The target is a DUF4332 domain-containing protein from Cyanobacteriota, with this sequence: MQGKSWPINKLPRLDETTRSRLESLGIQTTEDLLKKGQTAAGKSAIAHHLQQKPQQINKWLIMADLARVESVGCDYCGLLLHGGIASIEQLSQMHPQKLHRQILKLQVSLFKRKDYCPPVETVQKWIQEAKQLIINN

The starting minibinder has 74 residues: SVLERIREVISRMLEKMERGRDLEEEVAELRELLRELTDPDLVEFIKFALRVVVVAERERGDDRYEEAFERVIN

A model of the two together, with the target as the first chain:
């Protein structure tokens, strides 16, 4: 599998119990999670083992996929998910200025200021790296 | 509303960070307010947005507040 793999404890919104249960399934990295969660049956088995809703498993899988883009990583994958980006394929097709504007809108809606928004150059890097991952597959 | 109080606490945090001030009161207040929100997707969004602040500060070479933010986010 192409792209960056992270220790599973870096994924956002995982509590200690969930991390332990993932590790007992042999899921120690975001790559492991993506491999075991490739199918509906795999997702259902993980959800059952974790005692979690399938929707939550889908969120972690989307974040793990986005985190394959190194400049997105585990730091930005959750923000992108909430911005409506659900895959590296989708990310690779975004226009940098449009995506930057979407993120800015989200940040201003909460913080009423724009100076902590990732700069457009960071967004350009996300998209370029996503395109590279798509090409190399 | 709880969300507007959260926005006010975050605004104070960001202003105090600009002045190098301690955030302990704001961290405690924000943690309590996030427990009061009933919409888990909104809690999730706020925490992801706060992580972006951590990354922005780290990129500026400033990690003074990273642990304080992690106590809210985690």
């Amino acid at each position: 599998m192409q792209g960056k793999s992270w220790p599973i404890n870096k994924l956002p919104r995982l509590d200690e119990t969930t991390r332990s249960r993932l590790e007992s399934l042999g899921i120690q990295t975001t790559e492991d999670l993506l491999k075991k969660g490739q199918t509906a049956a795999g997702k259902s088995a993980i959800a059952h083992h974790l005692q979690q809703k399938p929707q939550q498993i889908n969120k972690w899988l989307i974040m793990a996929d986005l985190a394959r883009v190194e400049s997105v990583g585990c730091d930005y994958c959750g923000l992108l998910l909430h911005g409506g980006i659900a895959s590296i394929e989708q990310l690779s097709q975004m226009h940098p200025q449009k995506l930057h504007r979407q993120i800015l809108k989200l940040q201003v809606s909460l913080f009423k200021r724009k100076d902590y928004c990732p700069p457009v150059e960071t967004v350009q890097k996300w998209i370029q790296e996503a395109k590279q991952l798509i090409i190399n597959n | 509303s709880v969300l507007e109080r959260i926005r006010e606490v975050i605004s104070r945090m960001l202003e105090k960070m600009e002045r190098g001030r301690d955030l302990e009161e704001e961290v405690a207040e924000l943690r309590e307010l996030l427990r009061e929100l009933t919409d888990p997707d909104l809690v999730e969004f706020i925490k992801f947005a706060l992580r972006v602040v951590v990354v922005a500060e780290r990129e500026r070479g400033d990690d003074r507040y990273e642990e304080a933010f992690e106590r809210v986010i985690n």

The site on the target has a hydrophobic stretch formed by L106, L110 and F111, followed by a loop carrying K112, R113, D115 and Y116. Nearby lie helical residues D75 to H82, along with P12, R13 and K59. The binder lays helix 3 across this surface, while helix 1 meets the region from target S109 to Y116.

All structures and outcomes here are computed predictions of binding, not measurements. Each candidate makes one replacement in the template, the best design so far, and the replacement is carried forward only if the candidate ranks better.

## Candidate 1: A56H

Binder A56, on helix 3, rests against target Y116. What happens when this small side chain becomes a polar ring?

Result: The candidate ranks better and becomes the template. H56 keeps the Y116 contact and hydrogen-bonds to the backbone of target D115, while binder R60 loses its bond to that backbone. Histidine probably helps by supplying both packing and a hydrogen bond from one position.

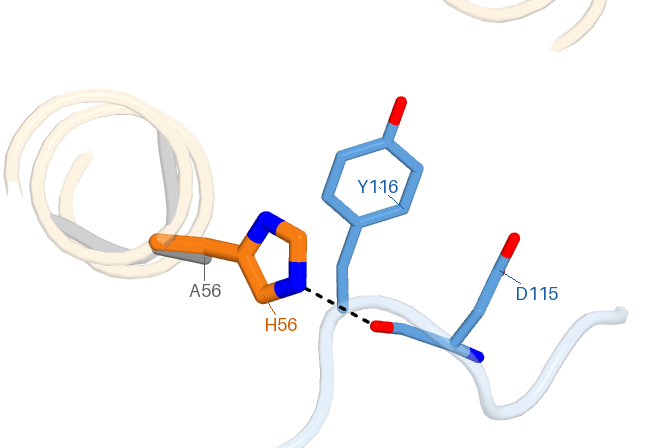
A56H beside target D115 and Y116, with the old side chain in gray, the new one in orange and target residues in blue. Only one of the repeated predictions is pictured each time, with dashes for its possible hydrogen bonds; the text goes by what most predictions agree on, which may be fewer bonds.

## Candidate 2: E15K

On helix 1, binder E15 only grazes target R113. Does reversing its charge matter?

Result: The ranking is about the same. K15 also just brushes R113, so the position seems too peripheral for its charge to count.

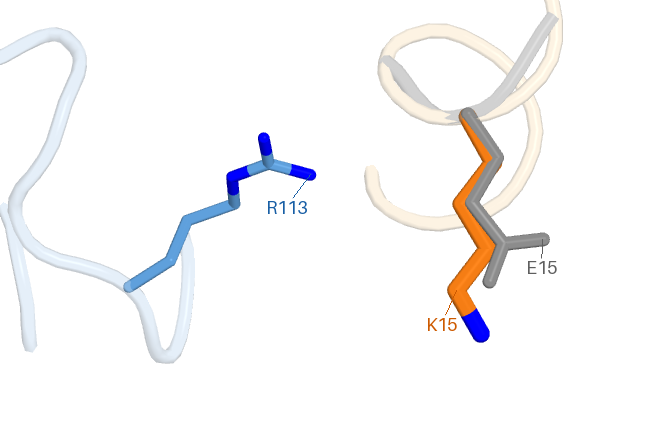
E15K near target R113.

## Candidate 3: R51M

Binder R51, on helix 3, lies against target D75. How does an uncharged methionine compare?

Result: It ranks about level with the template. M51 leaves D75 for target P12, and binder V52 picks up target L79. The new nonpolar contacts may simply offset the one given up.

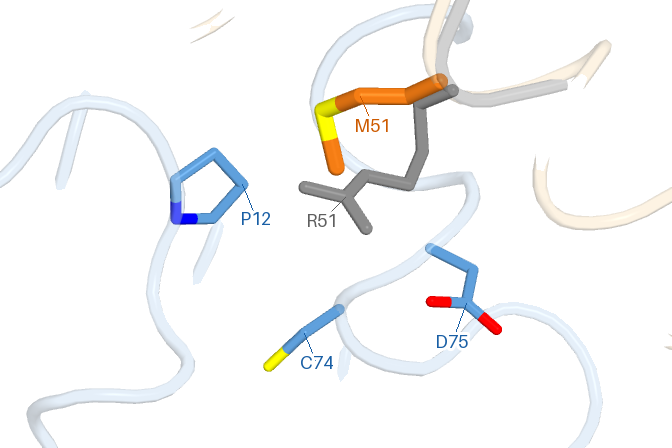
R51M with target P12, C74 and D75.

## Candidate 4: I46W

Binder I46, on helix 3, sits against target L110. What does a much larger hydrophobic side chain do here?

Result: This candidate ranks far worse. W46 reaches both L110 and F111 of the target, but binder R7 and I10 lose L110, and R7 also loses its hydrogen bond to the backbone of target S109. The bulky ring likely crowds helix 1 away from the site.

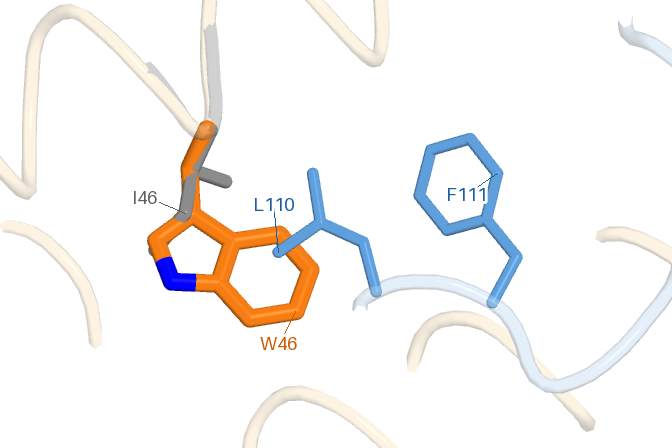
I46W beside target L110 and F111.

## Candidate 5: F48M

The ring of binder F48, on helix 3, touches target P12, G78 and H82. How does the design respond to a flexible methionine?

Result: It ranks worse. M48 retains only G78. Elsewhere, binder D41 gains a salt bridge to target R13, while binder E44 loses one to target K59. A plausible cause is that methionine gives up H82 and P12 without making a new contact of its own.

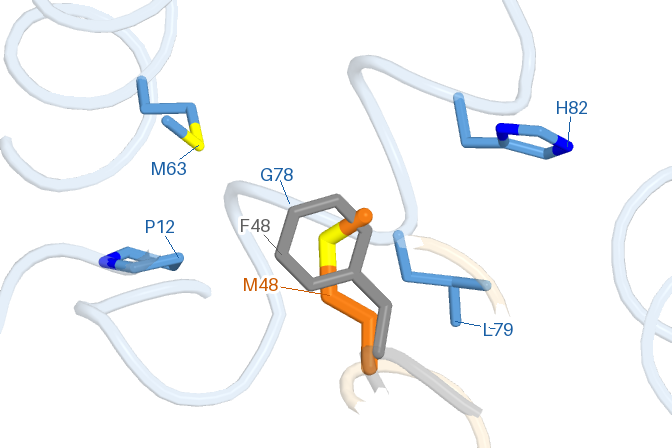
F48M among target P12, M63, G78, L79 and H82.

## Candidate 6: E59R

Binder E59, on helix 3, makes only glancing contact with target Y76. What follows from a longer, positive side chain?

Result: The ranking hardly moves. R59 does settle against Y76, but a contact at the rim of the interface apparently adds little.

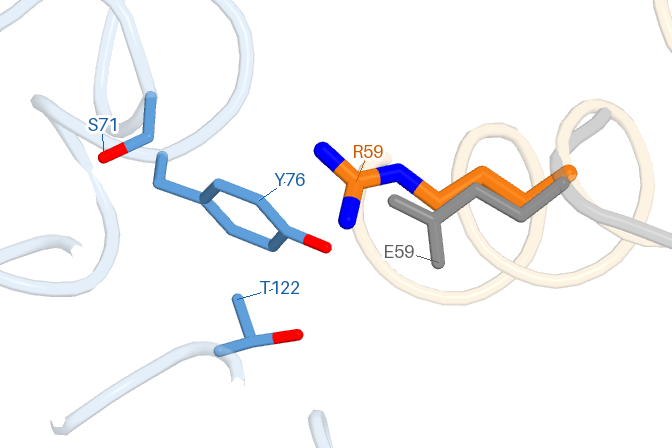
E59R with target S71, Y76 and T122.

## Candidate 7: L14Y

From helix 1, binder L14 nestles among target F111, R113 and Y116. How does tyrosine fare in its place?

Result: The design ranks far worse. Y14 keeps R113 and Y116 but loses F111. Binder V53 also loses F111, binder I10 loses target L110, and H56 no longer bonds to the target backbone. Tyrosine seems too large for the space, disturbing contacts on both helices.

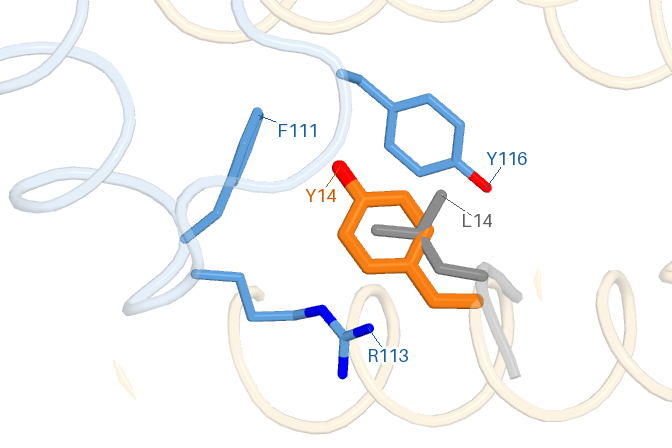
L14Y among target F111, R113 and Y116.

## Candidate 8: I10V

Binder I10, on helix 1, contacts target L110 and F111. What is the effect of trimming one carbon?

Result: Valine ranks worse. V10 reaches only F111, and binder L14 loses its own contact with that residue. The shorter side chain probably covers the hydrophobic patch less completely.

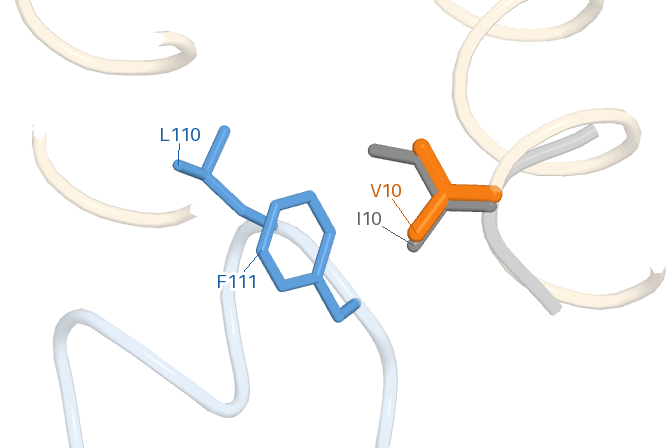
I10V beside target L110 and F111.

## Candidate 9: F45L

Binder F45, on helix 3, spans target H82, L106 and L110. Does it matter if the ring becomes a leucine?

Result: There is no clear change in rank. L45 holds H82 and L106, though both it and binder I10 lose L110, and binder F48 gains target L79. An aromatic ring appears optional here, and losing some contact with L110 is not always costly.

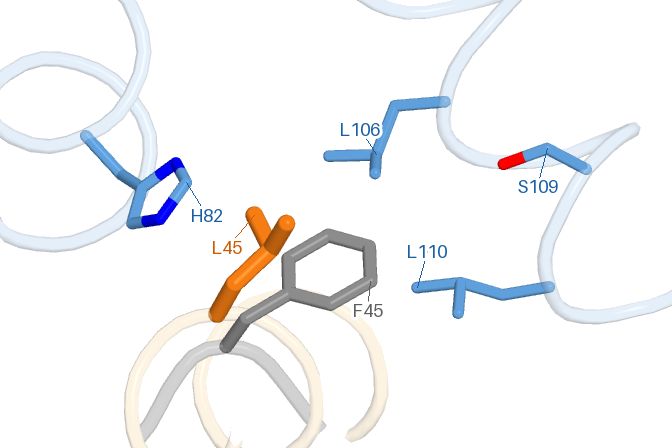
F45L with target H82, L106, S109 and L110.

## Candidate 10: E59D

The template still has E59 on helix 3, skimming target Y76. What if the acid is shortened?

Result: Candidate and template rank about equally. D59 has no stable contact with the target. Since arginine also made no difference, this position seems to contribute little.

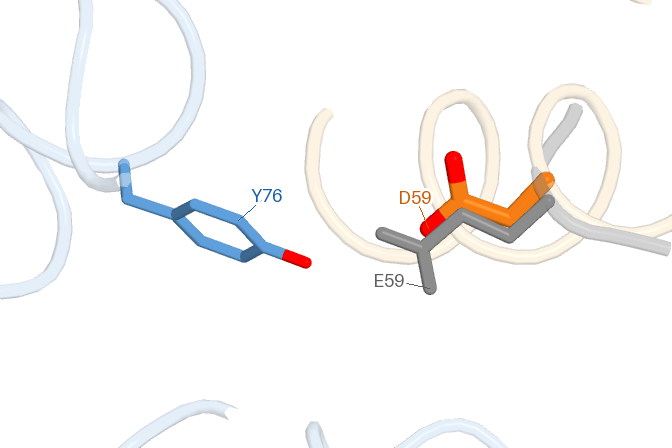
E59D near target Y76.

## Candidate 11: L14R

Binder L14 touches target F111, R113 and Y116, with the acidic D115 nearby. What does a long, positive side chain make of these surroundings?

Result: It ranks far worse. R14 forms a salt bridge with D115 and still touches R113 and Y116, but it loses F111 and brings its charge close to the positive R113. Binder E18 loses its salt bridge to R113. Together with the tyrosine result, this suggests that the spot suits a compact, nonpolar residue.

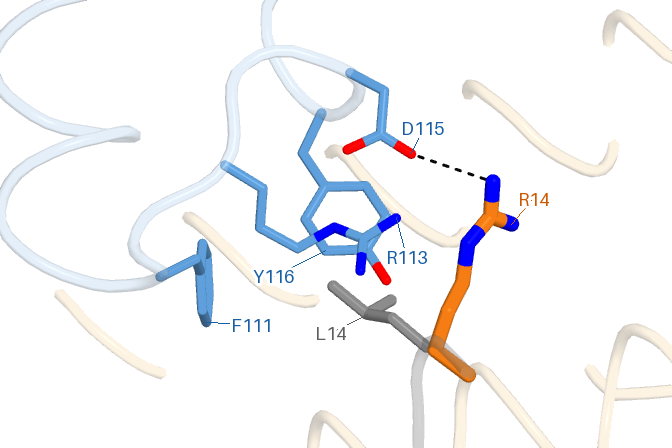
L14R among target F111, R113, D115 and Y116.

## Candidate 12: R7Q

Binder R7, on helix 1, hydrogen-bonds to the backbone of target S109, leans on L110 and lies near the like-charged K112. How does a neutral glutamine compare?

Result: The two rank about the same. Q7 bonds to the backbones of both S109 and L110 and removes the like-charge pairing, while binder I10 loses target L110 and binder L14 loses target F111. Gains and losses may cancel.

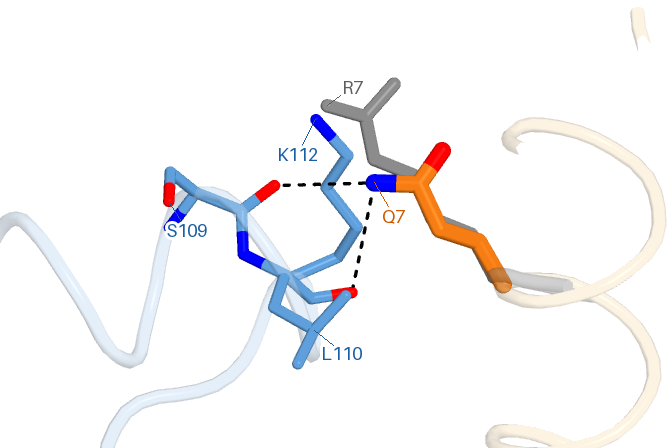
R7Q with target S109, L110 and K112.

## Candidate 13: E18R

Binder E18, on helix 1, forms a salt bridge with target R113 but also sits near the negative D115. Which way does a charge reversal tip the balance?

Result: The replacement ranks worse. R18 faces the like-charged R113 and makes no bridge to D115, and binder L14 loses target F111 and R113. Of the two target charges, R113 appears to be the one that matters here.

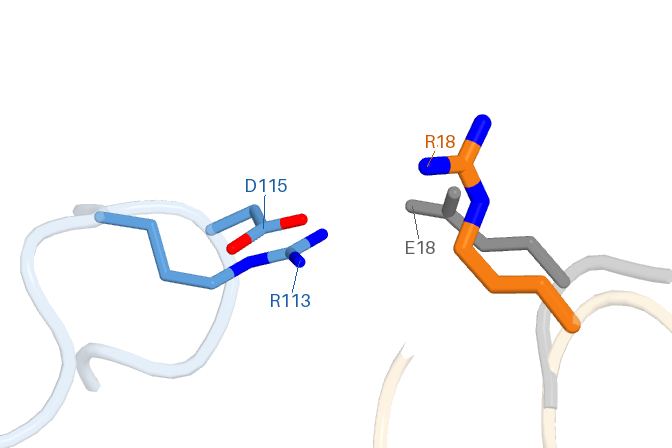
E18R near target R113 and D115.

## Candidate 14: E57Y

Binder E57, on helix 3, lightly brushes target Y116. What comes of placing a second tyrosine beside it?

Result: The rank is essentially unchanged. Y57 lies against Y116, while binder R7 loses target L110 and binder L14 loses target R113. The added contact may be too peripheral to count for much.

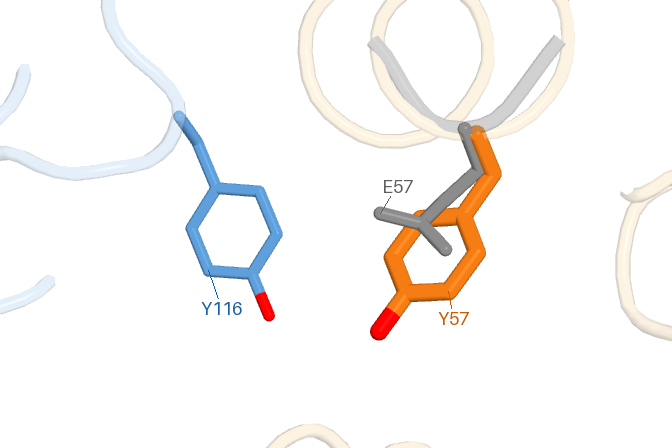
E57Y beside target Y116.

## Candidate 15: F48D

Binder F48 remains against target P12, G78 and H82. What happens when a short acid takes the place of its ring?

Result: This design ranks better and becomes the template, now carrying A56H+F48D. D48 still touches G78 and H82, and adds a hydrogen bond to H82 and a salt bridge to target R13. The backbone of binder F45 also bonds to H82. Aspartate likely succeeds by engaging these polar partners, which methionine does not do.

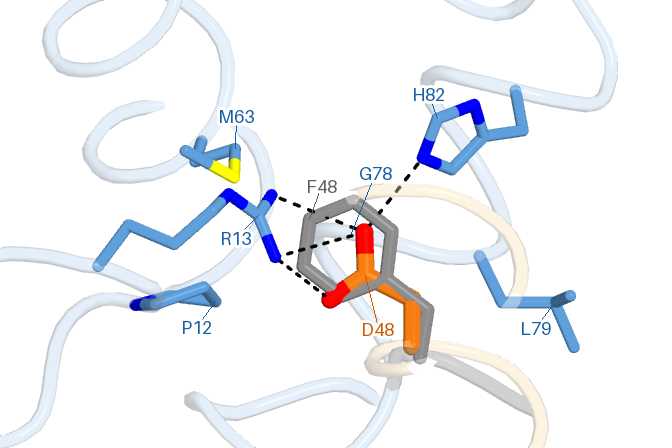
F48D among target P12, R13, M63, G78, L79 and H82.

## Candidate 16: E57H

In the new template, binder E57 still has only faint contact with target Y116. Does histidine make a difference?

Result: The ranking stays about where it was. H57 rests on Y116, as tyrosine did, which again suggests that extra contact from this position is worth little.

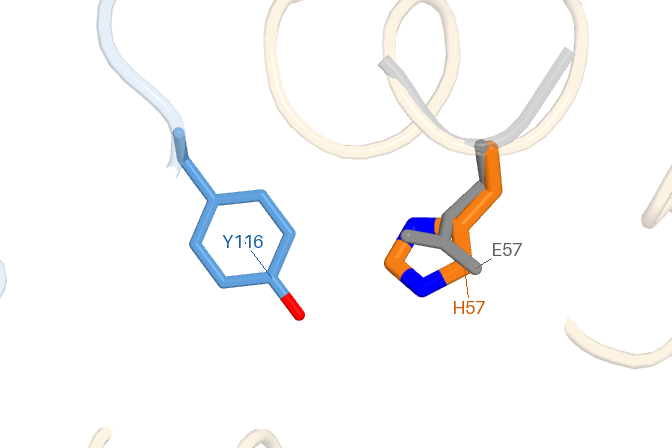
E57H beside target Y116.

## Candidate 17: D63L

Binder D63 lies in a loop and makes no lasting contact with the target. What does a hydrophobic residue do there?

Result: It ranks much like the template. L63 makes no lasting contact either, which probably explains the indifference.

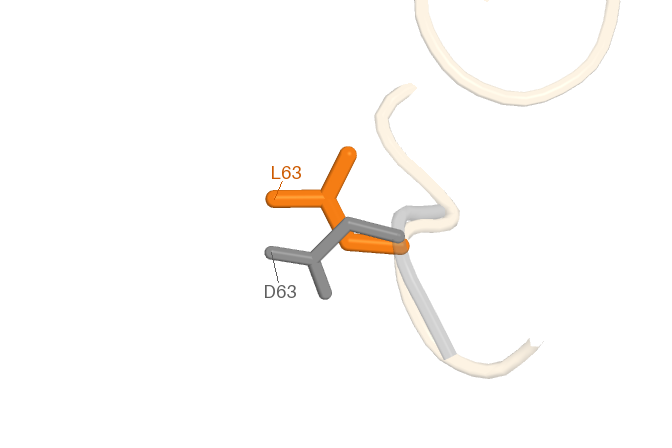
D63L, with no target residue close enough to be drawn.

## Candidate 18: I46V

Binder I46 still sits against target L110. How does a smaller branched side chain fare?

Result: Valine leaves the rank about the same. V46 keeps L110, while contact with target F111 is gained by binder A49 and lost by binder L50. The position seems to tolerate a little less bulk much more readily than a lot more.

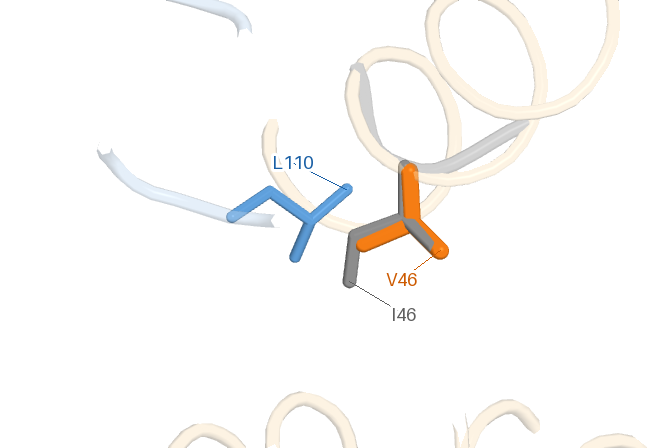
I46V beside target L110.

## What the target wants

The best design overall is candidate 15, with A56H+F48D. It ranks far better than the start, and its interface is predicted with confidence.

Its sequence is: SVLERIREVISRMLEKMERGRDLEEEVAELRELLRELTDPDLVEFIKDALRVVVVHERERGDDRYEEAFERVIN

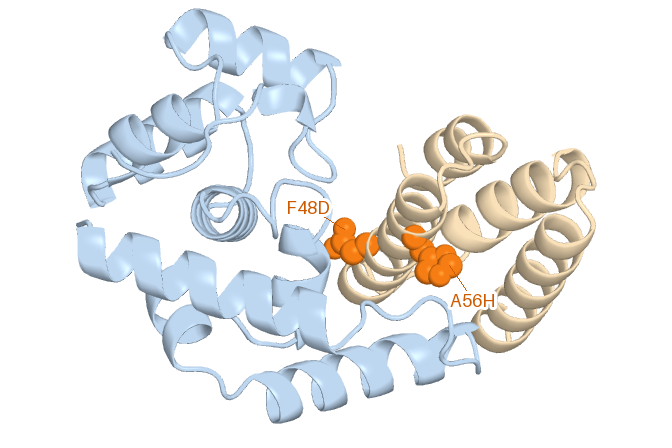
The whole final complex, with the target in pale blue, the binder in pale orange and the side chains that differ from the start as orange spheres.

The predictions favor closely fitted nonpolar side chains over target L110, F111 and Y116. On the binder, that means isoleucine at 10, leucine at 14 and isoleucine or valine at 46, alongside L50 and V53. Position 45 accepts phenylalanine or leucine.

Around this core, they favor polar residues with specific partners: aspartate at binder 48 for target R13 and H82, histidine at 56 for the D115 backbone and Y116, and glutamate at 18 for R113. Arginine or glutamine at binder 7 can bond to the backbone of target S109. The modelled salt bridges from binder D41 and E44 to target K59, and from binder R58 to target D75, are not tested by any replacement.

The replacements tried at binder 15, 51, 57, 59 and 63 make little predicted difference. The predictions disfavor large side chains at binder 14 and 46, a shorter one at 10, methionine at 48, and positive charge at 14 or 18, next to target R113.